# Editing a minibinder against a Spirochaetota integrase

An isoleucine near the N-terminus is the most distinctive residue of this site on a Spirochaetota integrase. Its branched, oily side chain lay between the first two helices of the starting design, a 63-residue minibinder.

Target sequence, possibly a single domain of the protein: MSAIETMLQNEYKRLYHRVTLLKEECFQRPKGSLAVKKRGNGSYMYLVKRENGKVVTEYIGKSGAWKAKGVEAKILERRRYEAELKEAEGQIMKLRKMMKASGVFFIEPSR

Starting binder: ESFFEYAIRALIIAERKTGNGAAVRIFFRLLLEWLRTGDEKVAEELKAFVRALREEEEEEEEQ

All structures and binding effects described here were computed, and none was measured.

That isoleucine, target Ile4, met binder Ile8, Leu11, Val24 and Phe27. The binder also covered target Met7, Leu8 and Glu11, and a second helical stretch from Lys94 to Ser102. Each variant was built from the best design so far, the incumbent, and compared with it.

## p.Leu32Ala

The p.Leu32Ala variant underperformed in silico. Leu32, on binder helix 2, had rested against target Glu11, and the alanine variant could not be placed reliably on the target. Even a charged residue has a nonpolar stem, which alanine may have been too short to cover. The starting design remained the incumbent.

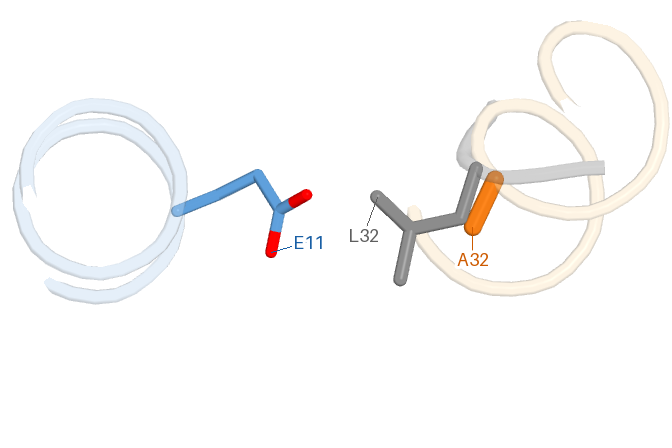
The p.Leu32Ala variant is overlaid on the earlier design's pose near target Glu11, with the old side chain gray, the new one orange and target residues blue. The close-ups each come from a single predicted structure, whose polar contacts are dashed; the description keeps to bonds found in a majority of the models.

## p.Phe28Tyr

The p.Phe28Tyr edit was predicted to impair binding and was dropped. Phe28, on binder helix 2, had spanned target Met7, Leu8 and Glu11, whereas the variant's position was uncertain. Tyrosine adds only a hydroxyl, but burying that group costs energy unless it finds a hydrogen-bond partner, a plausible problem on this largely oily patch.

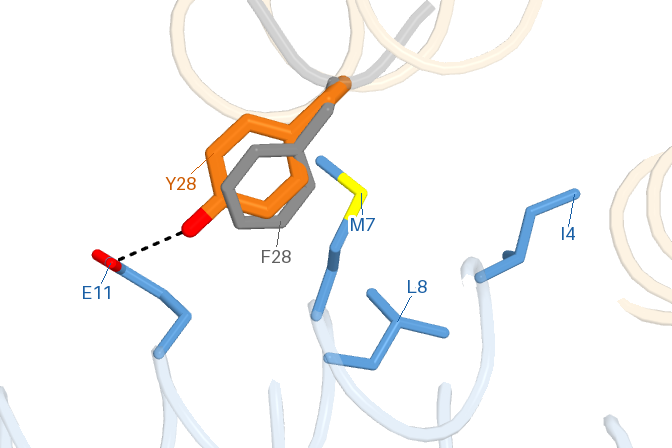
The p.Phe28Tyr edit is shown with target Ile4, Met7, Leu8 and Glu11.

## p.Leu31Met

Predicted affinity was lower with p.Leu31Met. Leu31, on binder helix 2, had touched target Met98, and no dependable arrangement emerged for the variant. Methionine is also hydrophobic, but its flexible chain may have supported the contact less firmly. Leucine stayed.

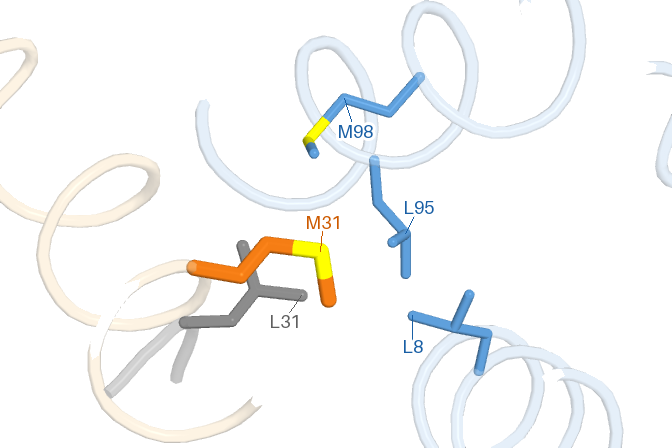
The p.Leu31Met edit appears beside target Leu8, Leu95 and Met98.

## p.Phe4Leu

With p.Phe4Leu, the modelled interface deteriorated. Phe4, early in binder helix 1, had laid its ring against target Met98; where the leucine variant would sit was unclear. The starting design may have had too little support elsewhere to spare the ring, and it remained the incumbent.

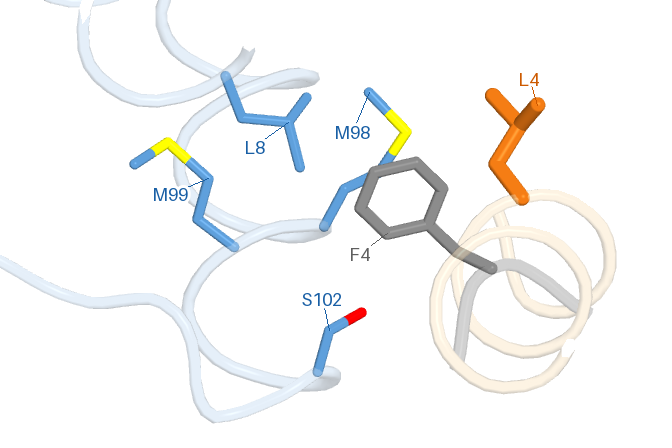
The p.Phe4Leu edit is drawn with target Leu8, Met98, Met99 and Ser102.

## p.Trp34Tyr

The p.Trp34Tyr variant was expected to be a weaker binder and was set aside. Trp34, late in binder helix 2, had leaned on target Lys94, while the variant had no trustworthy placement. Tryptophan's broad face suits lysine's long carbon chain, and a single ring perhaps covered less of it.

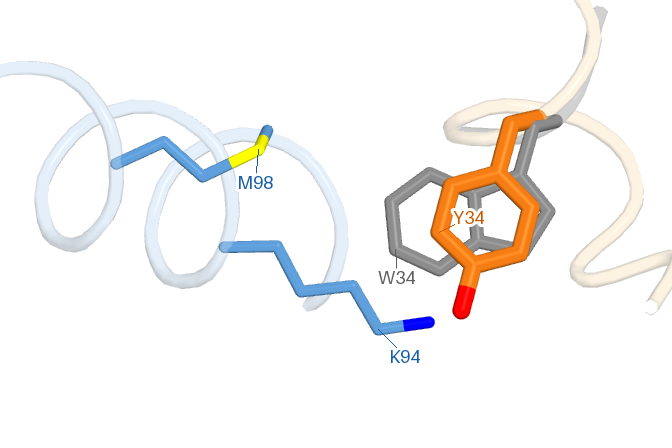
Target Lys94 and Met98 accompany the p.Trp34Tyr edit.

## p.Val24Ala

The p.Val24Ala variant outperformed the incumbent in silico by a wide margin. Alanine, on binder helix 2, touched target Ile4 just as valine had, and the gains appeared elsewhere. Binder Phe4 formed a backbone hydrogen bond with target Ser102, binder Glu15 reached target Ser2, and binder Arg25 met target Met7.

The smaller side chain probably let the binder settle more snugly, and alanine also favors helices more than valine does. This variant became the incumbent.

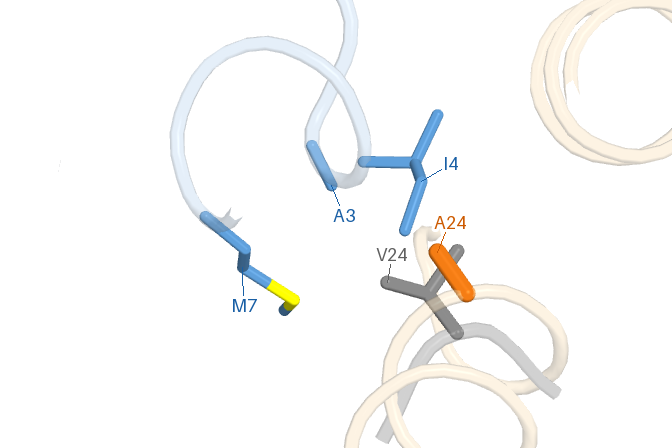
The p.Val24Ala edit is shown near target Ala3, Ile4 and Met7.

## p.Ala24Arg

The p.Ala24Arg edit was predicted to impair binding severely. Binder Ala24 had sat against target Ile4, but with arginine the complex could not be modelled with confidence. A long, charged side chain likely fitted poorly in a tight, nonpolar space. Alanine was retained.

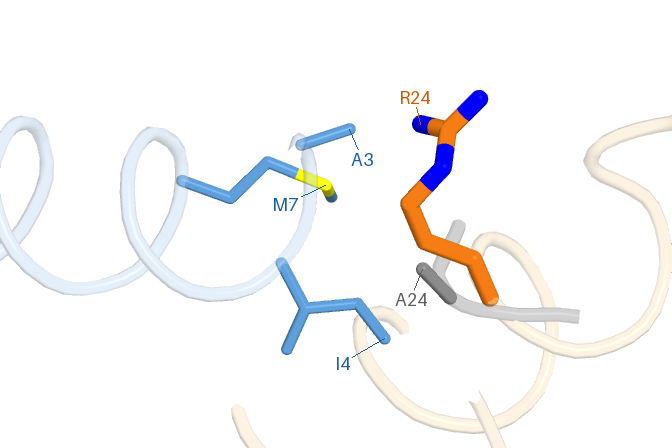
The p.Ala24Arg edit appears with target Ala3, Ile4 and Met7.

## p.Phe27Leu

Predicted affinity was much lower with p.Phe27Leu, so the incumbent stood. Phe27, on binder helix 2, had only grazed target Ile4, yet the leucine variant lacked a reliable binding position. So light a contact hardly explains the loss; the ring may also have braced the binder's own helices.

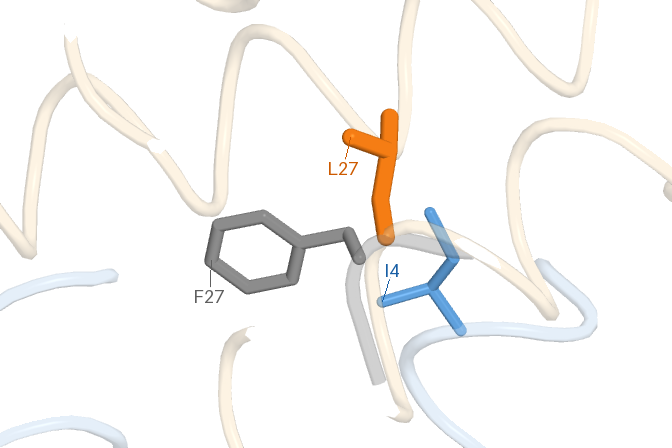
The p.Phe27Leu edit is drawn next to target Ile4.

## p.Phe4Leu with Ala24 in place

On this incumbent, p.Phe4Leu left predicted affinity about the same and was not adopted. Leucine kept the contact with target Met98 but lost the backbone hydrogen bond to target Ser102. Binder Ile8 moved from target Ile4 to target Leu8, binder Leu11 left target Ile4, and binder Trp34 left target Lys94. In exchange, binder Glu5 touched target Ala101, and binder Arg9 hydrogen-bonded to that alanine's backbone.

These shifts apparently balanced. The same edit had been harmful alongside binder Val24, so an edit's effect can depend on its background.

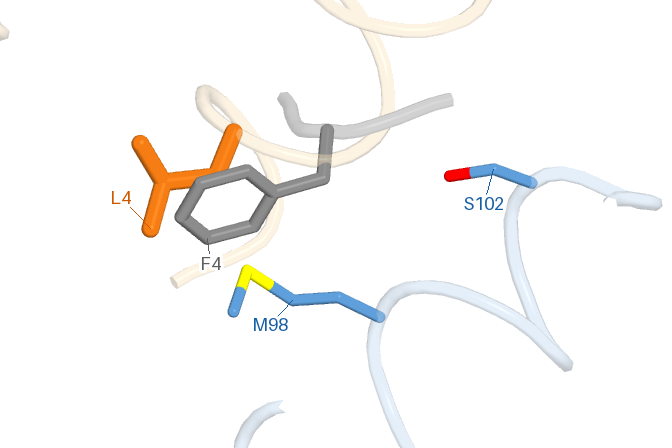
The p.Phe4Leu edit is shown with target Met98 and Ser102.

## p.Phe4Trp

The modelled interface improved with p.Phe4Trp. Phenylalanine had touched target Met98 and made a backbone hydrogen bond to target Ser102. Tryptophan gave up that bond but lay across target Met98, Ala101 and Ser102. Binder Ser2 gained a hydrogen bond to the backbone of target Ala101, binder Ile8 reached target Met98, and binder Leu35 formed a backbone hydrogen bond with target Lys94.

The small alanine and serine plausibly left room for a wider ring system. The new incumbent carried p.Phe4Trp + p.Val24Ala.

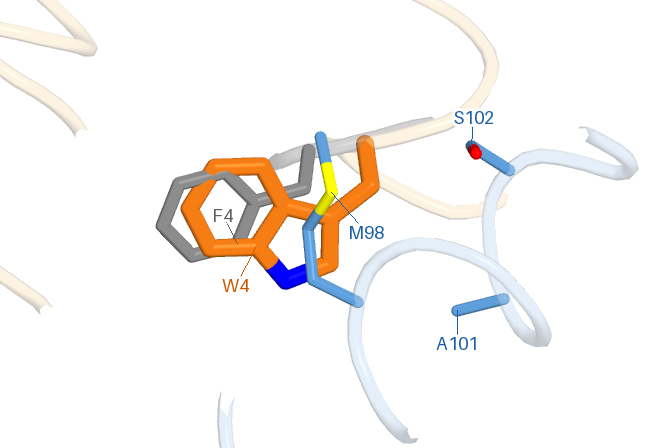
The p.Phe4Trp edit is drawn with target Met98, Ala101 and Ser102.

## p.Ile8Val

The p.Ile8Val variant was expected to be a far weaker binder and was discarded. Ile8, on binder helix 1, had bridged target Ile4, Met98, Ser102 and Val104, whereas valine reached only Ser102. Binder Ser2 lost its hydrogen bond to target Ala101, binder Trp4 left target Ser102, and binder Glu15 left target Ser2.

New contacts from binder Ala24 to target Ala3 and Met7 did not compensate. Removing a single carbon seems to have broken a link between the two halves of the site.

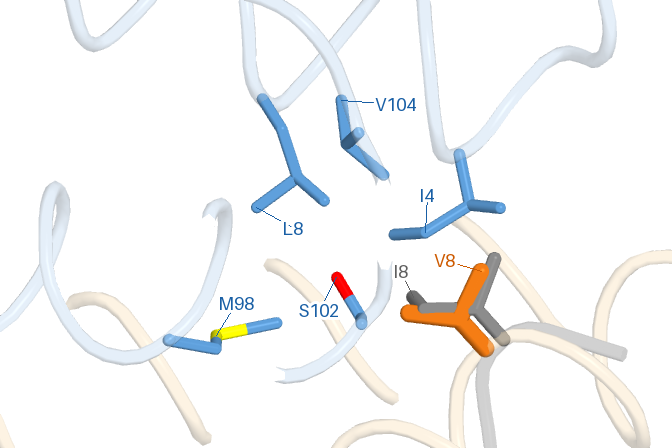
The p.Ile8Val edit appears among target Ile4, Leu8, Met98, Ser102 and Val104.

## p.Phe27Arg

With p.Phe27Arg, the modelled interface deteriorated sharply. In this incumbent, binder Phe27 rested against target Ile4; the arginine variant had no well-defined placement. A flexible, charged side chain was probably a poor substitute for a rigid, nonpolar ring. The edit was not kept.

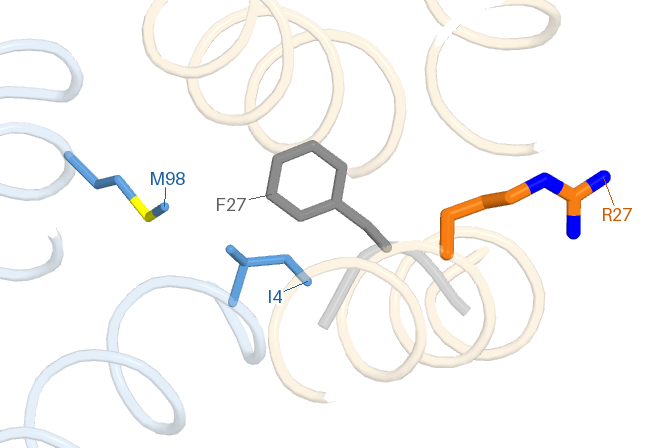
The p.Phe27Arg edit is shown with target Ile4 and Met98.

## p.Leu31Phe

The p.Leu31Phe variant performed on a par with the incumbent in silico. Phenylalanine extended leucine's contact with target Met98 to target Leu8 and Leu95, and binder Ala24 reached target Ala3. However, binder Trp4 and Glu5 both left target Ser102, and binder Leu35 lost its backbone hydrogen bond with target Lys94. The ring suited its oily neighbors but apparently displaced other contacts, and leucine stayed.

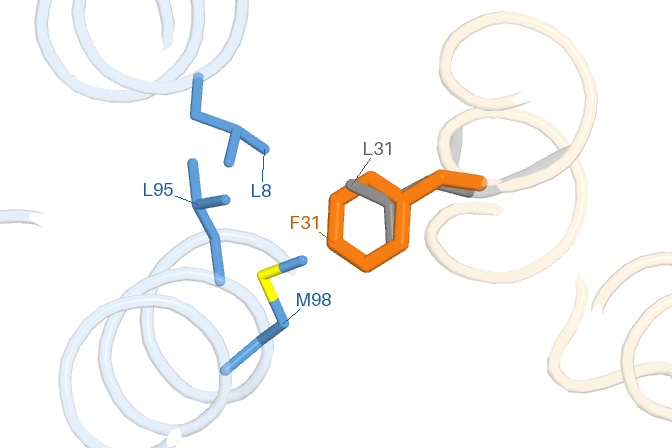
Target Leu8, Leu95 and Met98 are drawn with the p.Leu31Phe edit.

## p.Ile12Lys

The p.Ile12Lys edit was predicted to leave binding essentially unchanged. Ile12, on binder helix 1, had brushed target Ser2, Ile4 and Glu5. Lysine lay against target Ser2 and Glu5 and formed a salt bridge with the latter, while binder Ala24 gained a contact with target Met7. Salt bridges exposed to water often add little, which may apply here. The incumbent was retained.

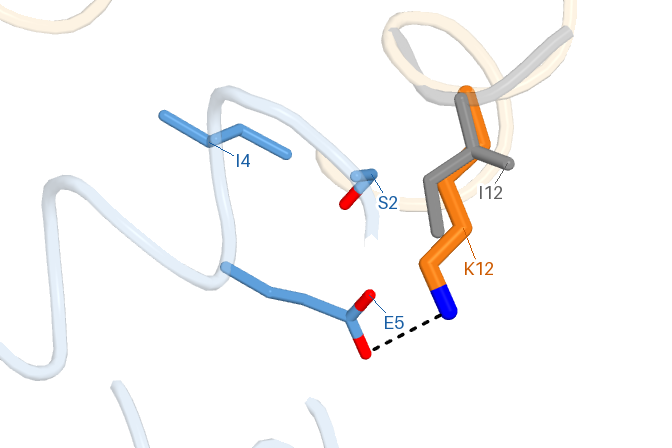
The p.Ile12Lys edit appears with target Ser2, Ile4 and Glu5.

## p.Phe27Tyr

The p.Phe27Tyr variant underperformed badly in silico and was dropped. Binder Phe27 had contacted target Ile4, but the variant could not be positioned with any certainty. Since leucine and arginine had also fared poorly, this position seemed to need both the ring's shape and a nonpolar tip.

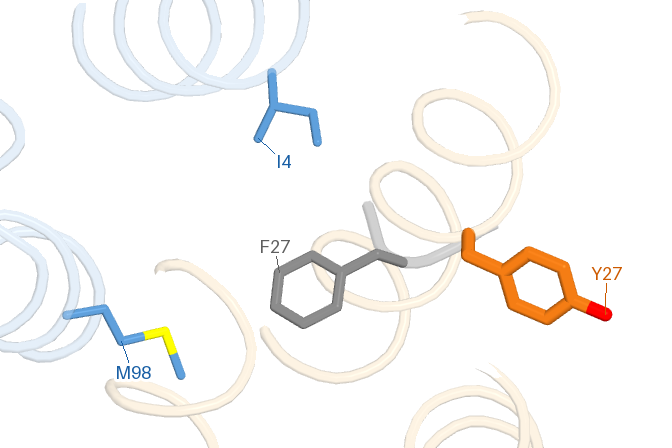
The p.Phe27Tyr edit is drawn near target Ile4 and Met98.

## p.Arg25Thr

Predicted affinity hardly moved with p.Arg25Thr. Arg25, on binder helix 2, had lain against target Met7, which the shorter threonine only skimmed. That contact evidently contributed little, and the edit was not carried forward.

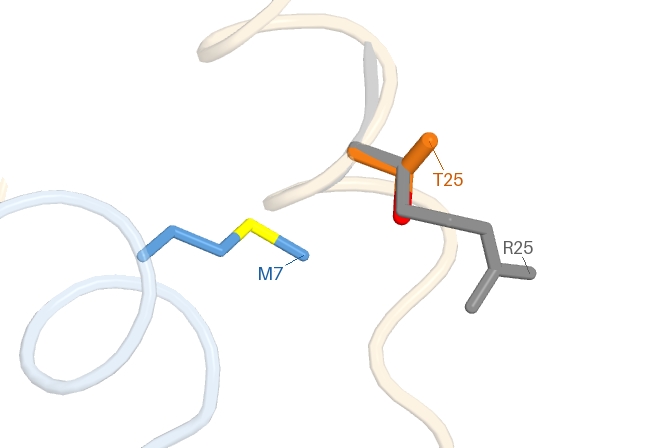
The p.Arg25Thr edit is shown beside target Met7.

## The resulting design: p.Phe4Trp + p.Val24Ala

The best design overall carried p.Phe4Trp + p.Val24Ala. Its interface was modelled with confidence, and it was expected to be a much stronger binder than the starting design.

Final binder: ESFWEYAIRALIIAERKTGNGAAARIFFRLLLEWLRTGDEKVAEELKAFVRALREEEEEEEEQ

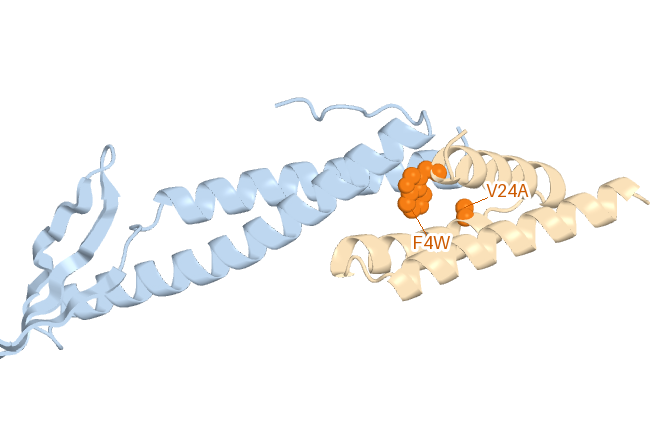
The whole final complex shows the target in pale blue and the binder in pale orange, with the side chains changed by p.Phe4Trp + p.Val24Ala as orange spheres.

## What this target wants from a binder

The predictions favor closely fitted nonpolar side chains around target Ile4 and Met98. On the binder, that means a small alanine at 24, phenylalanine at 27, isoleucine at 8 to bridge the site, and tryptophan at 4 to cover target Met98, Ala101 and Ser102.

They also favor keeping binder Phe28 over target Met7, Leu8 and Glu11, binder Leu32 by target Glu11, and binder Trp34 on target Lys94, although each was tested only once, in the starting design. Binder position 31 suited leucine or phenylalanine, while positions 12 and 25 each tolerated a different side chain without predicted benefit.

The edits to avoid, by these predictions, are arginine at binder position 24 or 27, tyrosine at 27 or 28, methionine at 31, and smaller side chains at 8, 27, 32 or 34.